# A nanobody against a bacterial ACT domain-containing protein

This site on a bacterial ACT domain-containing protein poses a problem of mixed chemistry. A helix rich in charged and polar side chains lies beside a short, hydrophobic strand. A binder must cover the greasy groups while replacing the hydrogen bonds that the polar ones give up on leaving water. All structures and binding effects described here come from computation, not experiment.

Target sequence: MGGETDLSILLKTLKPILNDGIYSFHSVGSLNSIKVPLGEIEMFFREREAITLIVSQQTATKYNLSCENSFSWITLSVHSSLSAVGLTAAFSTALAKVNISCNVVSGYYHDHIFVVYSDTEGAMSELNRFNV

Starting nanobody: QVQLQESGGGLVQPGGSLRLSCAASGLTSSIYVMSWYRQAPGKERELVATTYKKPSGAQYADSVKGRFTISRDNAKNTVSLQMNSLKPEDTAVYYCNLISYGYRYSEQYWGQGTQVTVSS

A model of the two together, with the target as the first chain:
């Protein structure tokens, strides 16, 4: 069964789940040059300049990656279709109205959001307003 | 486990001021949101103001903007509501609310409420 595509259903069933831990973004030249096990990498994406990497700060410290920023990882528990329209616009607009940067990672099953750690309370509050 | 204690309600004349306070105890999470709600007789409970550790994020109901100020003392886990230019329409029981966020859960707590009466 594919993901949901109806925007009104997606918004009413959007349930943000705060994941444990603190996360950081890194830029690395190749995955082969770092010793981080694949199972400790939450996300990587190959850009023309380098590879974007997301790991927990615990992992970053363990493998000597500098931690410039701290983020919270929030999962939207609704299973949204990759072809659904409007969901990202809705939640990113809601966060923008309260001056919170929305760093989105689209998973196969769920959208994920990384917010600056000091914005965690505001992000959770705004995202939970969709279910009310 | 988490307990909320409100104080500061009372009787005041129109145009007067009151300051409500709510102290939280028993917190086990550093991620939580504190708010004030109110419920007038015969009406549904409504949100009045919300604040976070990051004070620039405070939000207000349209009916109280410019008259009410919410503030939070993070060291004491206390939220306050300064209510100025009070109107008879502000008469209600005011409730402190806290939502605590942890891994895969959130929990909501309510205070017992404090009466605010604006009457001549």
């Amino acid at each position: 069964m594919g993901g949901e595509t109806d925007l009104s259903i997606l918004l009413k069933t959007l349930k943000p789940i705060l994941n444990d831990g603190i996360y950081s973004f890194h830029s690395v030249g190749s995955l082969n040059s770092i010793k981080v096990p694949l199972g400790e990498i939450e996300m990587f994406f190959r850009e023309r300049e380098a590879i974007t990497l997301i790991v927990s700060q615990q992992t970053a410290t363990k493998y000597n990656l500098s931690c410039e920023n701290s983020f919270s990882w929030i999962t939207l528990s609704v299973h949204s279709s990759l072809s659904a329209v409007g969901l990202t616009a809705a939640f990113s607009t809601a966060l923008a109205k309260v001056n919170i940067s929305c760093n989105v990672v689209s998973g196969y099953y769920h959208d994920h959001i990384f917010v600056v750690y000091s914005d965690t309370e505001g992000a959770m509050s705004e995202l939970n307003r969709f279910n009310v | 486990q988490v307990q909320l204690q409100e104080s500061g309600g009372g009787l005041v004349q129109p145009g007067g001021s009151l300051r409500l306070s709510c102290a939280a105890s028993g917190l086990t999470s550093s991620i939580y949101v504190m708010s004030w709600y109110r419920q007038a007789p015969g009406k549904e409970r409504e949100l009045v103001a919300t604040t976070y550790k990051k004070p620039s994020g405070a939000q207000y109901a349209d009916s109280v903007k410019g008259r009410f100020t919410i503030s939070r003392d993070n060291a004491k886990n206390t939220v306050s509501l300064q209510m100025n230019s009070l109107k008879p329409e502000d008469t209600a029981v005011y409730y402190c609310n806290l939502i605590s966020y942890g891994y895969r859960y959130s929990e909501q707590y309510w205070g017992q409420g404090t009466q605010v009466t604006v009457s001549s």

Numbering is sequential along each chain, with no antibody scheme applied. Initially, the nanobody's CDR1 and CDR2 gather around target Glu121, while CDR3 reaches target Ile17, Asn19, Asp20 and Met124. Each mutant is built on and compared with the parent, the best design up to that point. All substitutions are in the binder.

## 1. CDR3 positions 103 and 106

When Tyr103Asn and Ser106Asn are modeled, the complex is stabilized, and this mutant becomes the parent. Position 103 trades packing on target Asn19 and Asp20 for glancing contacts, while the previously unengaged position 106 brushes target Pro16, Met124 and Asn128. Binder Tyr101 gains packing on target Leu18, and binder Arg104 a hydrogen bond to target Asn19. The loop may simply sit better, but neither substitution can be credited alone.

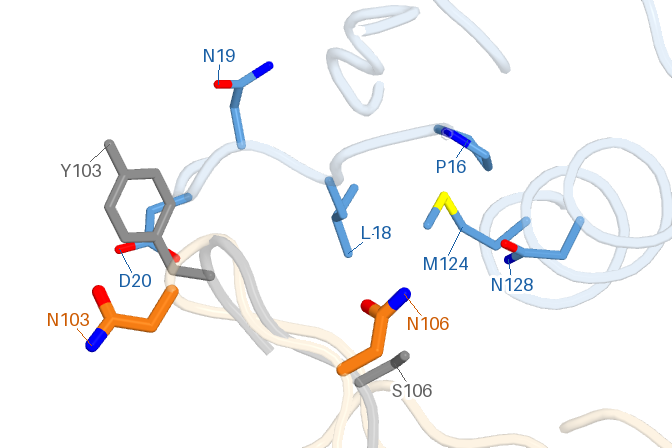
Tyr103Asn and Ser106Asn near target Pro16, Asn19, Asp20 and Asn128, with old side chains gray, new ones orange and target residues blue. Only one of the repeated predictions is pictured each time, with dashes for its possible hydrogen bonds; only those that persist from model to model count as bonds in the text.

## 2. Positions 31, 56, 99 and 101

With Ile31Leu, Ser56Pro, Ile99Leu and Tyr101Phe, predicted binding is far stronger than in the parent, and all four are carried forward. In CDR3, Leu99 packs on target Met124 and Asn128, where isoleucine made no steady contact. Phe101 keeps the tyrosine's packing on target Leu18 and Met124 and adds Glu121. Leu31 in CDR1 retreats to a light touch on target Leu18, and position 56 in CDR2 remains unengaged.

The pose shifts, bringing binder framework residues Tyr37 and Leu47 against target Arg129, and Tyr37 against target Val132. Hydrogen bonds to target Glu121 and Ser125 and a salt bridge to target Asp119 are lost. Better nonpolar burial plausibly outweighs them, though individual contributions are unresolved.

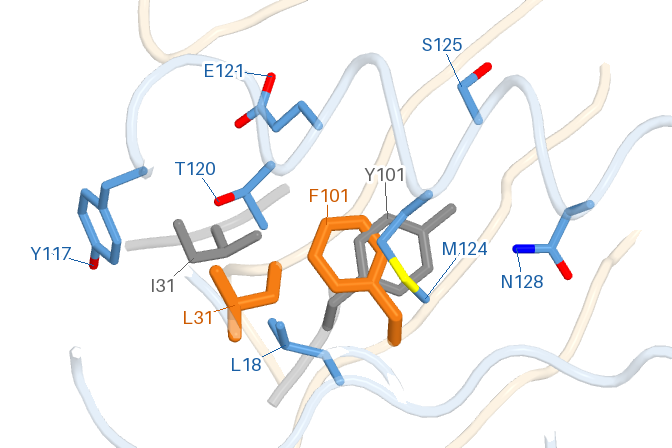
Tyr101Phe and Ile31Leu with target Leu18, Thr120, Glu121 and Met124.

## 3. Positions 50, 52, 55 and 108

The binder bearing Thr50Leu, Tyr52Pro, Pro55Thr and Gln108Ser is predicted to fall far short of the parent and is dropped. It has no reliable pose. In the parent, Thr50 hydrogen-bonds to target Arg129, Tyr52 lies on target Glu121, Gly122 and Ser125, Pro55 meets target Ser118, and Gln108 bonds to the target's Asn128 backbone. Disturbing all these together obscures which matters most.

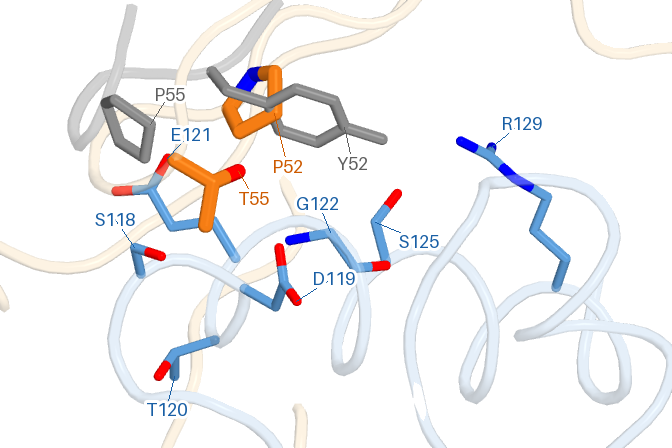
Tyr52Pro and Pro55Thr laid onto the parent's pose, near target Ser118, Glu121, Gly122 and Ser125.

## 4. Positions 58 and 106

Modeling Ala58Thr and Asn106Ser leaves the complex about as stable, so the parent stays. Position 58 makes no steady contact either way. In the parent, Asn106 packs on target Lys15 and hydrogen-bonds to target Asn128 and the Pro16 backbone. Serine keeps only the backbone bond, and binder Arg104 releases target Asn19. A small polar group seems sufficient here.

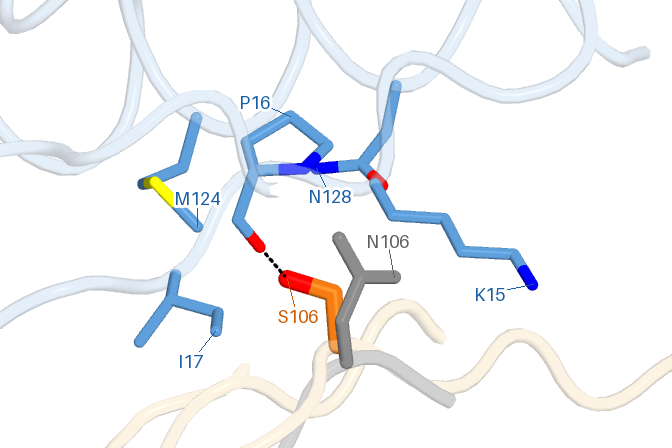
Asn106Ser beside target Lys15, Pro16 and Asn128.

## 5. Positions 50 and 106

In the Thr50Gln, Asn106Tyr mutant, predicted binding is far weaker, and both changes are discarded. No dependable pose emerges. Each enlarges a compact hydrogen-bonding residue, one facing target Arg129 and the other target Pro16 and Asn128, so crowding at either is possible.

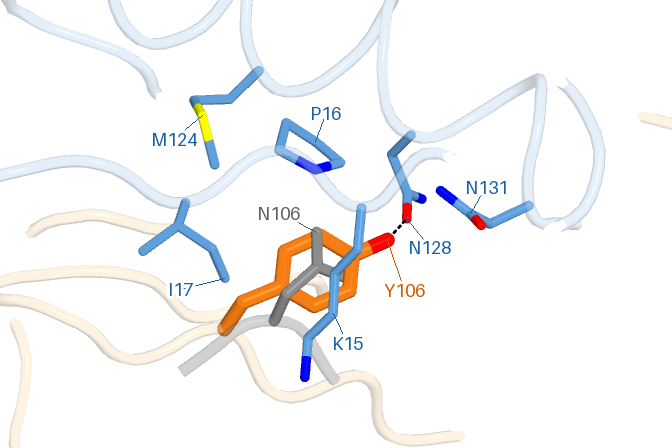
Asn106Tyr with target Lys15, Pro16, Met124 and Asn128.

## 6. CDR2 position 57

The binder bearing Gly57Arg is predicted to outperform the parent and replaces it. Glycine made no steady contact, and arginine only grazes target Gly122, which hardly explains the gain. A positive charge may suit this acidic part of the target, but no salt bridge appears.

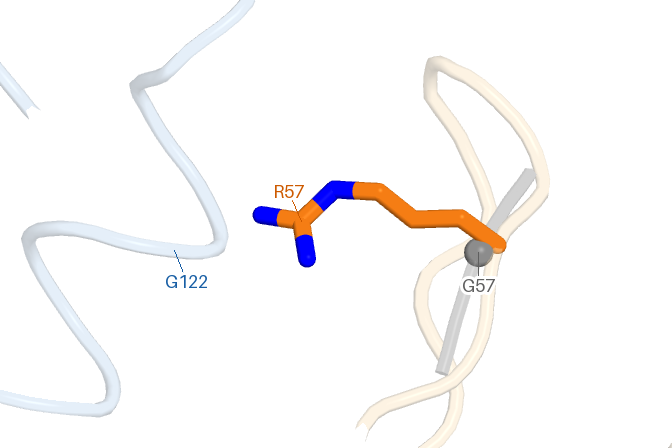
Gly57Arg near target Gly122.

## 7. Positions 32 and 104

When Tyr32Asn and Arg104Gly are modeled, stability is essentially unchanged, and neither is kept. Position 32 in CDR1 skims target Glu121 with either side chain. Glycine gives up the arginine's packing on target Ile17 and hydrogen bond to Asn19, leaving faint contacts with Ile17 and Leu18. Both large side chains appear dispensable.

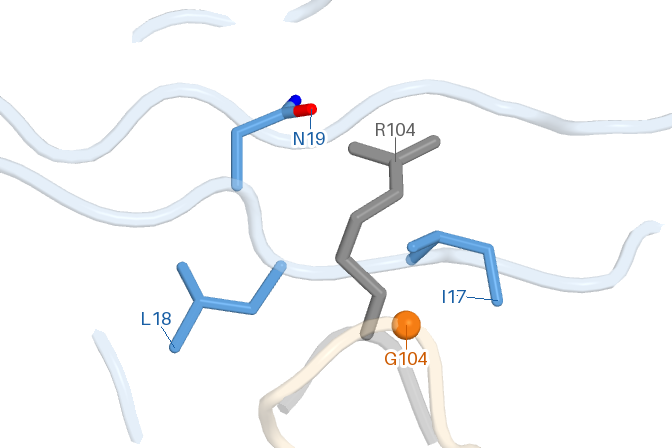
Arg104Gly beside target Ile17, Leu18 and Asn19.

## 8. Positions 50, 99, 106 and 107

With Thr50Gly, Leu99Arg, Asn106Leu and Glu107Arg, the computed association is much weaker, and the parent stands. The pose is too uncertain to read. Positions 50 and 106 lose their hydrogen-bonding groups, and a charge replaces the leucine that covered target Met124. Any of these could be costly, whereas Glu107 had no steady contact to lose.

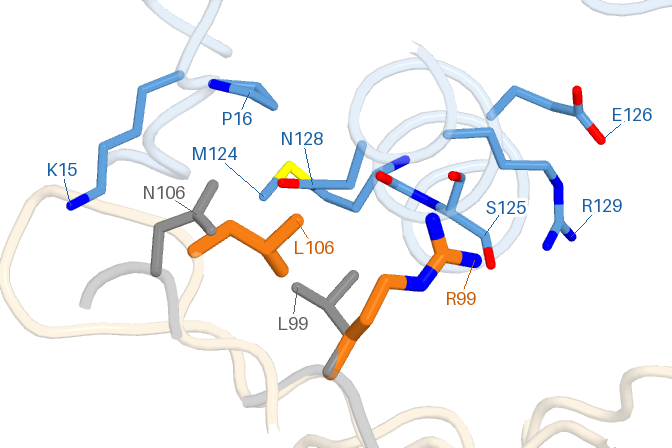
Asn106Leu and Leu99Arg laid onto the parent's pose, near target Pro16, Met124 and Asn128.

## 9. CDR2 position 56

The binder bearing Pro56Gly is predicted to perform far worse than the parent and is set aside. Neither residue steadily touches the target. However, binder Lys54 loses its backbone hydrogen bond to target Glu121, and binder Pro55 leaves target Ser118. New bonds from binder Arg57, to the target's Ser118 backbone and by salt bridge to Asp119, do not compensate. Proline restricts the backbone and glycine frees it, so Pro56 probably holds CDR2 in shape.

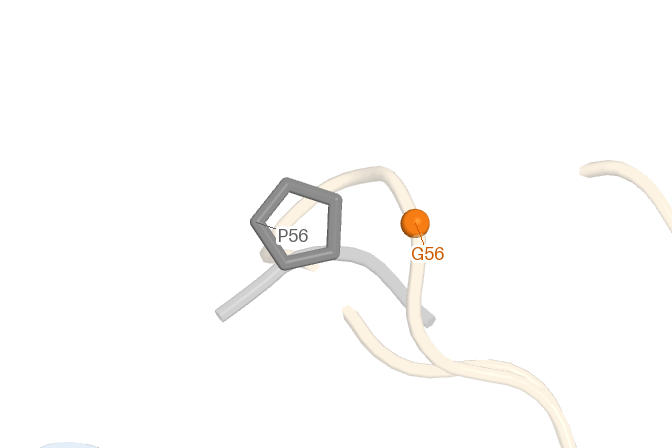
Pro56Gly, with the old binder laid onto the new pose and no target residue close enough to draw.

## 10. CDR3 position 104

When Arg104Gly is modeled alone, the complex is about as stable as before, and the parent is retained. Packing on target Ile17 and the bond to target Asn19 again give way to light contacts. Arginine's gains here may merely offset the cost of ordering a long, flexible side chain.

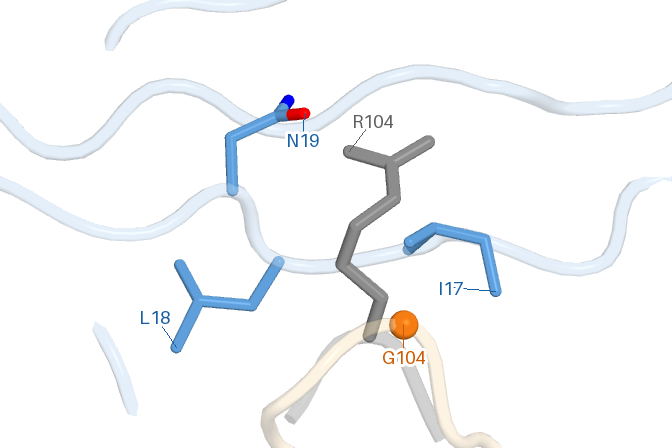
Arg104Gly alone, with target Ile17, Leu18 and Asn19.

## 11. Positions 52 and 104

In the Tyr52Ile, Arg104Lys mutant, predicted binding is far weaker, and the pair is rejected. Tyr52 spans target Glu121, Gly122 and Ser125 and, in this parent, hydrogen-bonds to Arg129. Isoleucine reaches only Glu121, and binder Tyr37 and Pro55 also lose their hold on target Arg129 and Ser118, respectively. Lys104 still packs on target Ile17 and makes a main-chain bond with Leu18 in place of the Asn19 bond. Since position 104 tolerates even glycine, Tyr52Ile is the likelier cause.

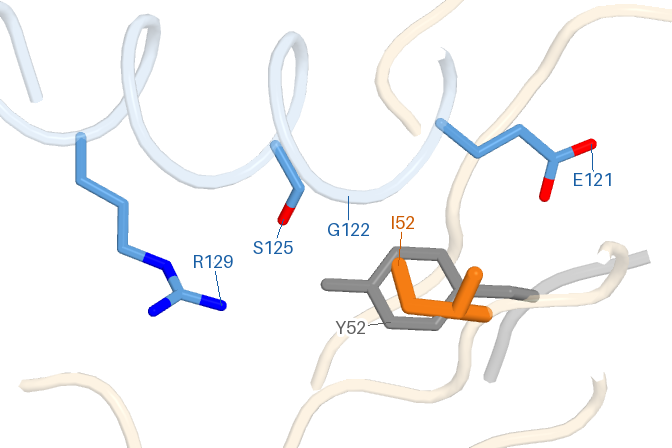
Tyr52Ile facing target Glu121, Gly122, Ser125 and Arg129.

## 12. Positions 53, 99, 104 and 107

The binder bearing Lys53Asn, Leu99Glu, Arg104Thr and Glu107Asp is predicted to trail the parent badly and goes no further. It finds no convincing pose. Lys53 bound target Glu121 through its backbone, Arg104 appears dispensable, and Glu107 was unengaged. Suspicion therefore falls on placing a carboxylate against target Met124, though Leu99Glu is not isolated.

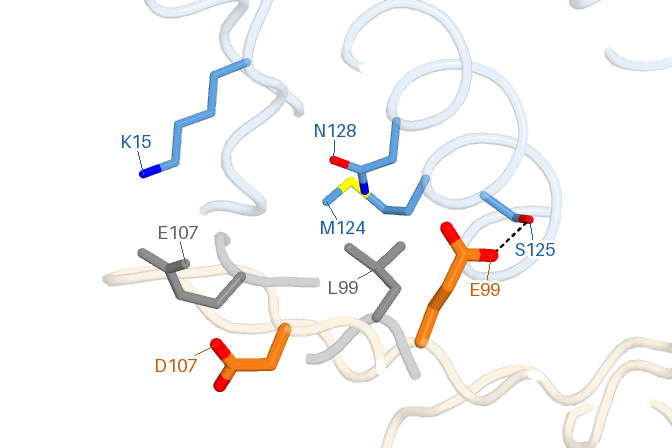
Leu99Glu and Glu107Asp with target Lys15, Met124 and Asn128.

## 13. CDR3 positions 105 and 108

When Tyr105Trp and Gln108Asn are modeled, the complex is strongly destabilized, so the parent stays. Either aromatic at 105 only brushes target Ile17. The shorter Asn108 still bonds to target Asn128 but no longer to its backbone, and binder Asn106 loses its own bond to that residue. Binder Asn103 gains contacts with target Asp20, to no net benefit. The disturbed network around Asn128 may be responsible, although tryptophan's bulk cannot be excluded.

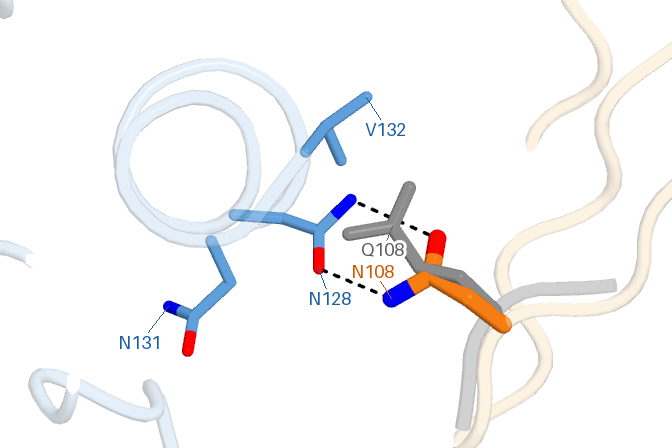
Gln108Asn near target Asn128, Asn131 and Val132.

## 14. Positions 32 and 52

With Tyr32Leu and Tyr52Ile, predicted binding is far weaker than in the parent, and neither is adopted. Position 32 still only grazes target Glu121. Ile52 again keeps just its Glu121 packing, while binder Tyr37 and Pro55 again let go of target Arg129 and Ser118. The repetition suggests that tyrosine's flat ring and hydroxyl help seat the binder along the helix.

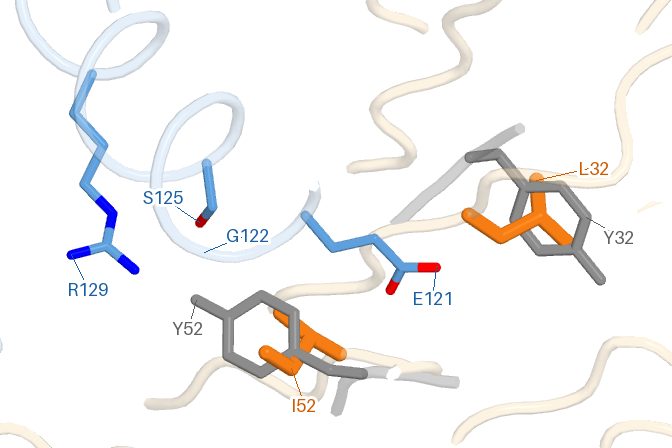
Tyr52Ile and Tyr32Leu with target Glu121, Gly122, Ser125 and Arg129.

## 15. Positions 53 and 106

The binder bearing Lys53His and Asn106Leu is expected to underperform the parent by a wide margin and is dropped. His53 preserves the backbone bond to target Glu121. Leu106 packs on target Lys15 and Pro16 but cannot replace asparagine's hydrogen bonds. Binder Leu99 also leaves target Met124, and binder Gln108 shifts its bond from the backbone of target Asn128 to the side chain. Covering polar groups with leucine is the more plausible liability.

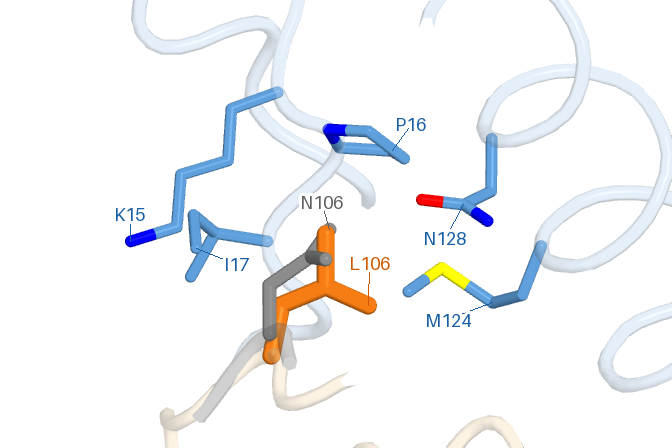
Asn106Leu beside target Lys15, Pro16 and Asn128.

## 16. CDR3 position 101

When Phe101Asn is modeled, the complex is severely destabilized, and the parent is kept. This one substitution leaves no credible pose. The phenyl ring covers target Leu18 and Met124, linking strand and helix, and a small polar amide probably cannot fill that hydrophobic space.

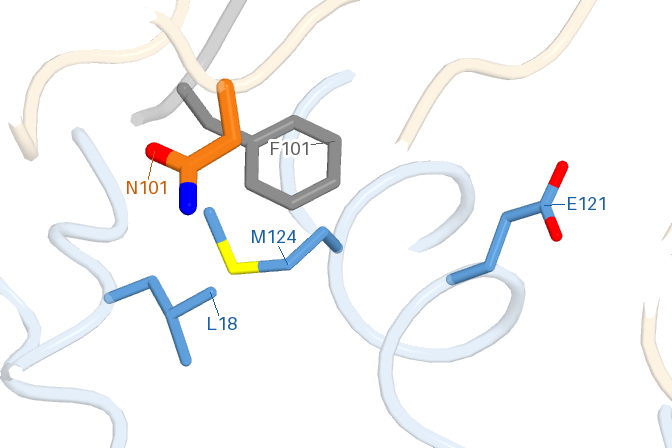
Phe101Asn with target Leu18, Glu121 and Met124.

## 17. Positions 54, 99, 104 and 108

In the mutant carrying Lys54Thr, Leu99Gln, Arg104Gly and Gln108Asn, predicted binding is far weaker, and none is carried forward. Thr54 retains the backbone bond to target Glu121, and Gly104 skims target Ile17 and Leu18, as it does harmlessly alone. Gln99 still packs on target Asn128 but exchanges packing on Met124 for a bond to its backbone. Asn108 disengages, and binder Tyr37 releases target Arg129. Positions 99 and 108 are the leading suspects.

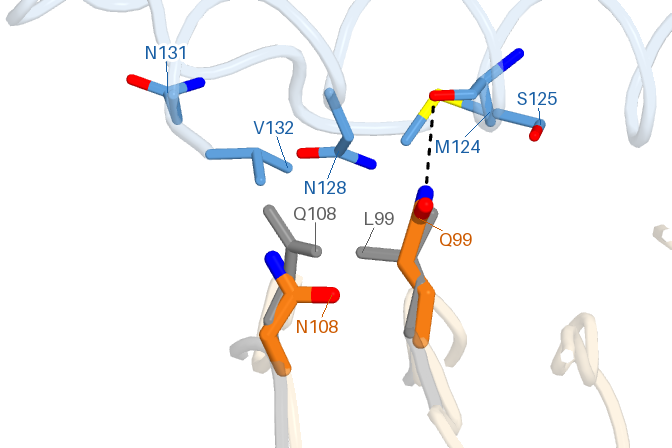
Leu99Gln and Gln108Asn with target Met124, Asn128 and Val132.

## What this target wants

The best design is mutant 6, which carries Ile31Leu, Ser56Pro, Gly57Arg, Ile99Leu, Tyr101Phe, Tyr103Asn and Ser106Asn. It is predicted to bind far better than the starting nanobody, with a confidently modeled interface.

Final nanobody: QVQLQESGGGLVQPGGSLRLSCAASGLTSSLYVMSWYRQAPGKERELVATTYKKPPRAQYADSVKGRFTISRDNAKNTVSLQMNSLKPEDTAVYYCNLLSFGNRYNEQYWGQGTQVTVSS

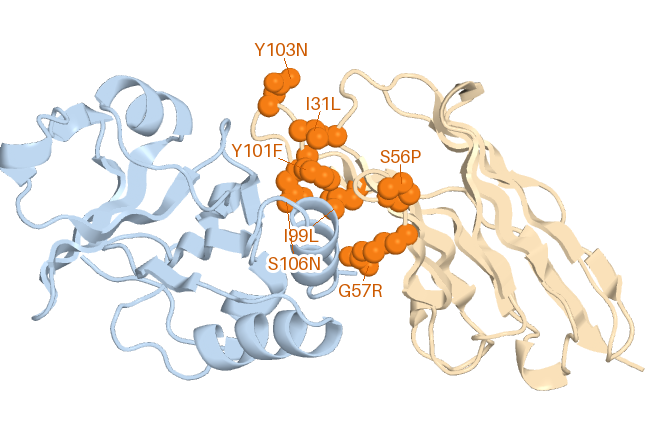
The final complex, with the target pale blue, the binder pale orange and side chains that differ from the start as orange spheres.

The predictions favor a hydrophobic center, with binder Phe101 over target Leu18 and Met124, and binder Leu99 against target Met124 and Asn128. Around it they favor polar groups of suitable reach: asparagine or serine at binder position 106 for the target's Pro16 backbone, and binder Gln108 for the Asn128 backbone. Target Arg129 is met by binder Tyr37, Thr50 and Tyr52, with the Tyr52 ring lying along the helix. In CDR2, Pro56 appears to position the backbone that binds target Glu121, and Arg57 helps for reasons that remain unclear. Binder positions 32, 58 and 104 look permissive.

The clearest changes to avoid are a small polar residue at binder position 101 and glycine at 56, each tested alone. Evidence from combined substitutions also argues against polar or charged residues at 99, bulky ones at 106, a shorter side chain at 108, and replacing Thr50 or Tyr52.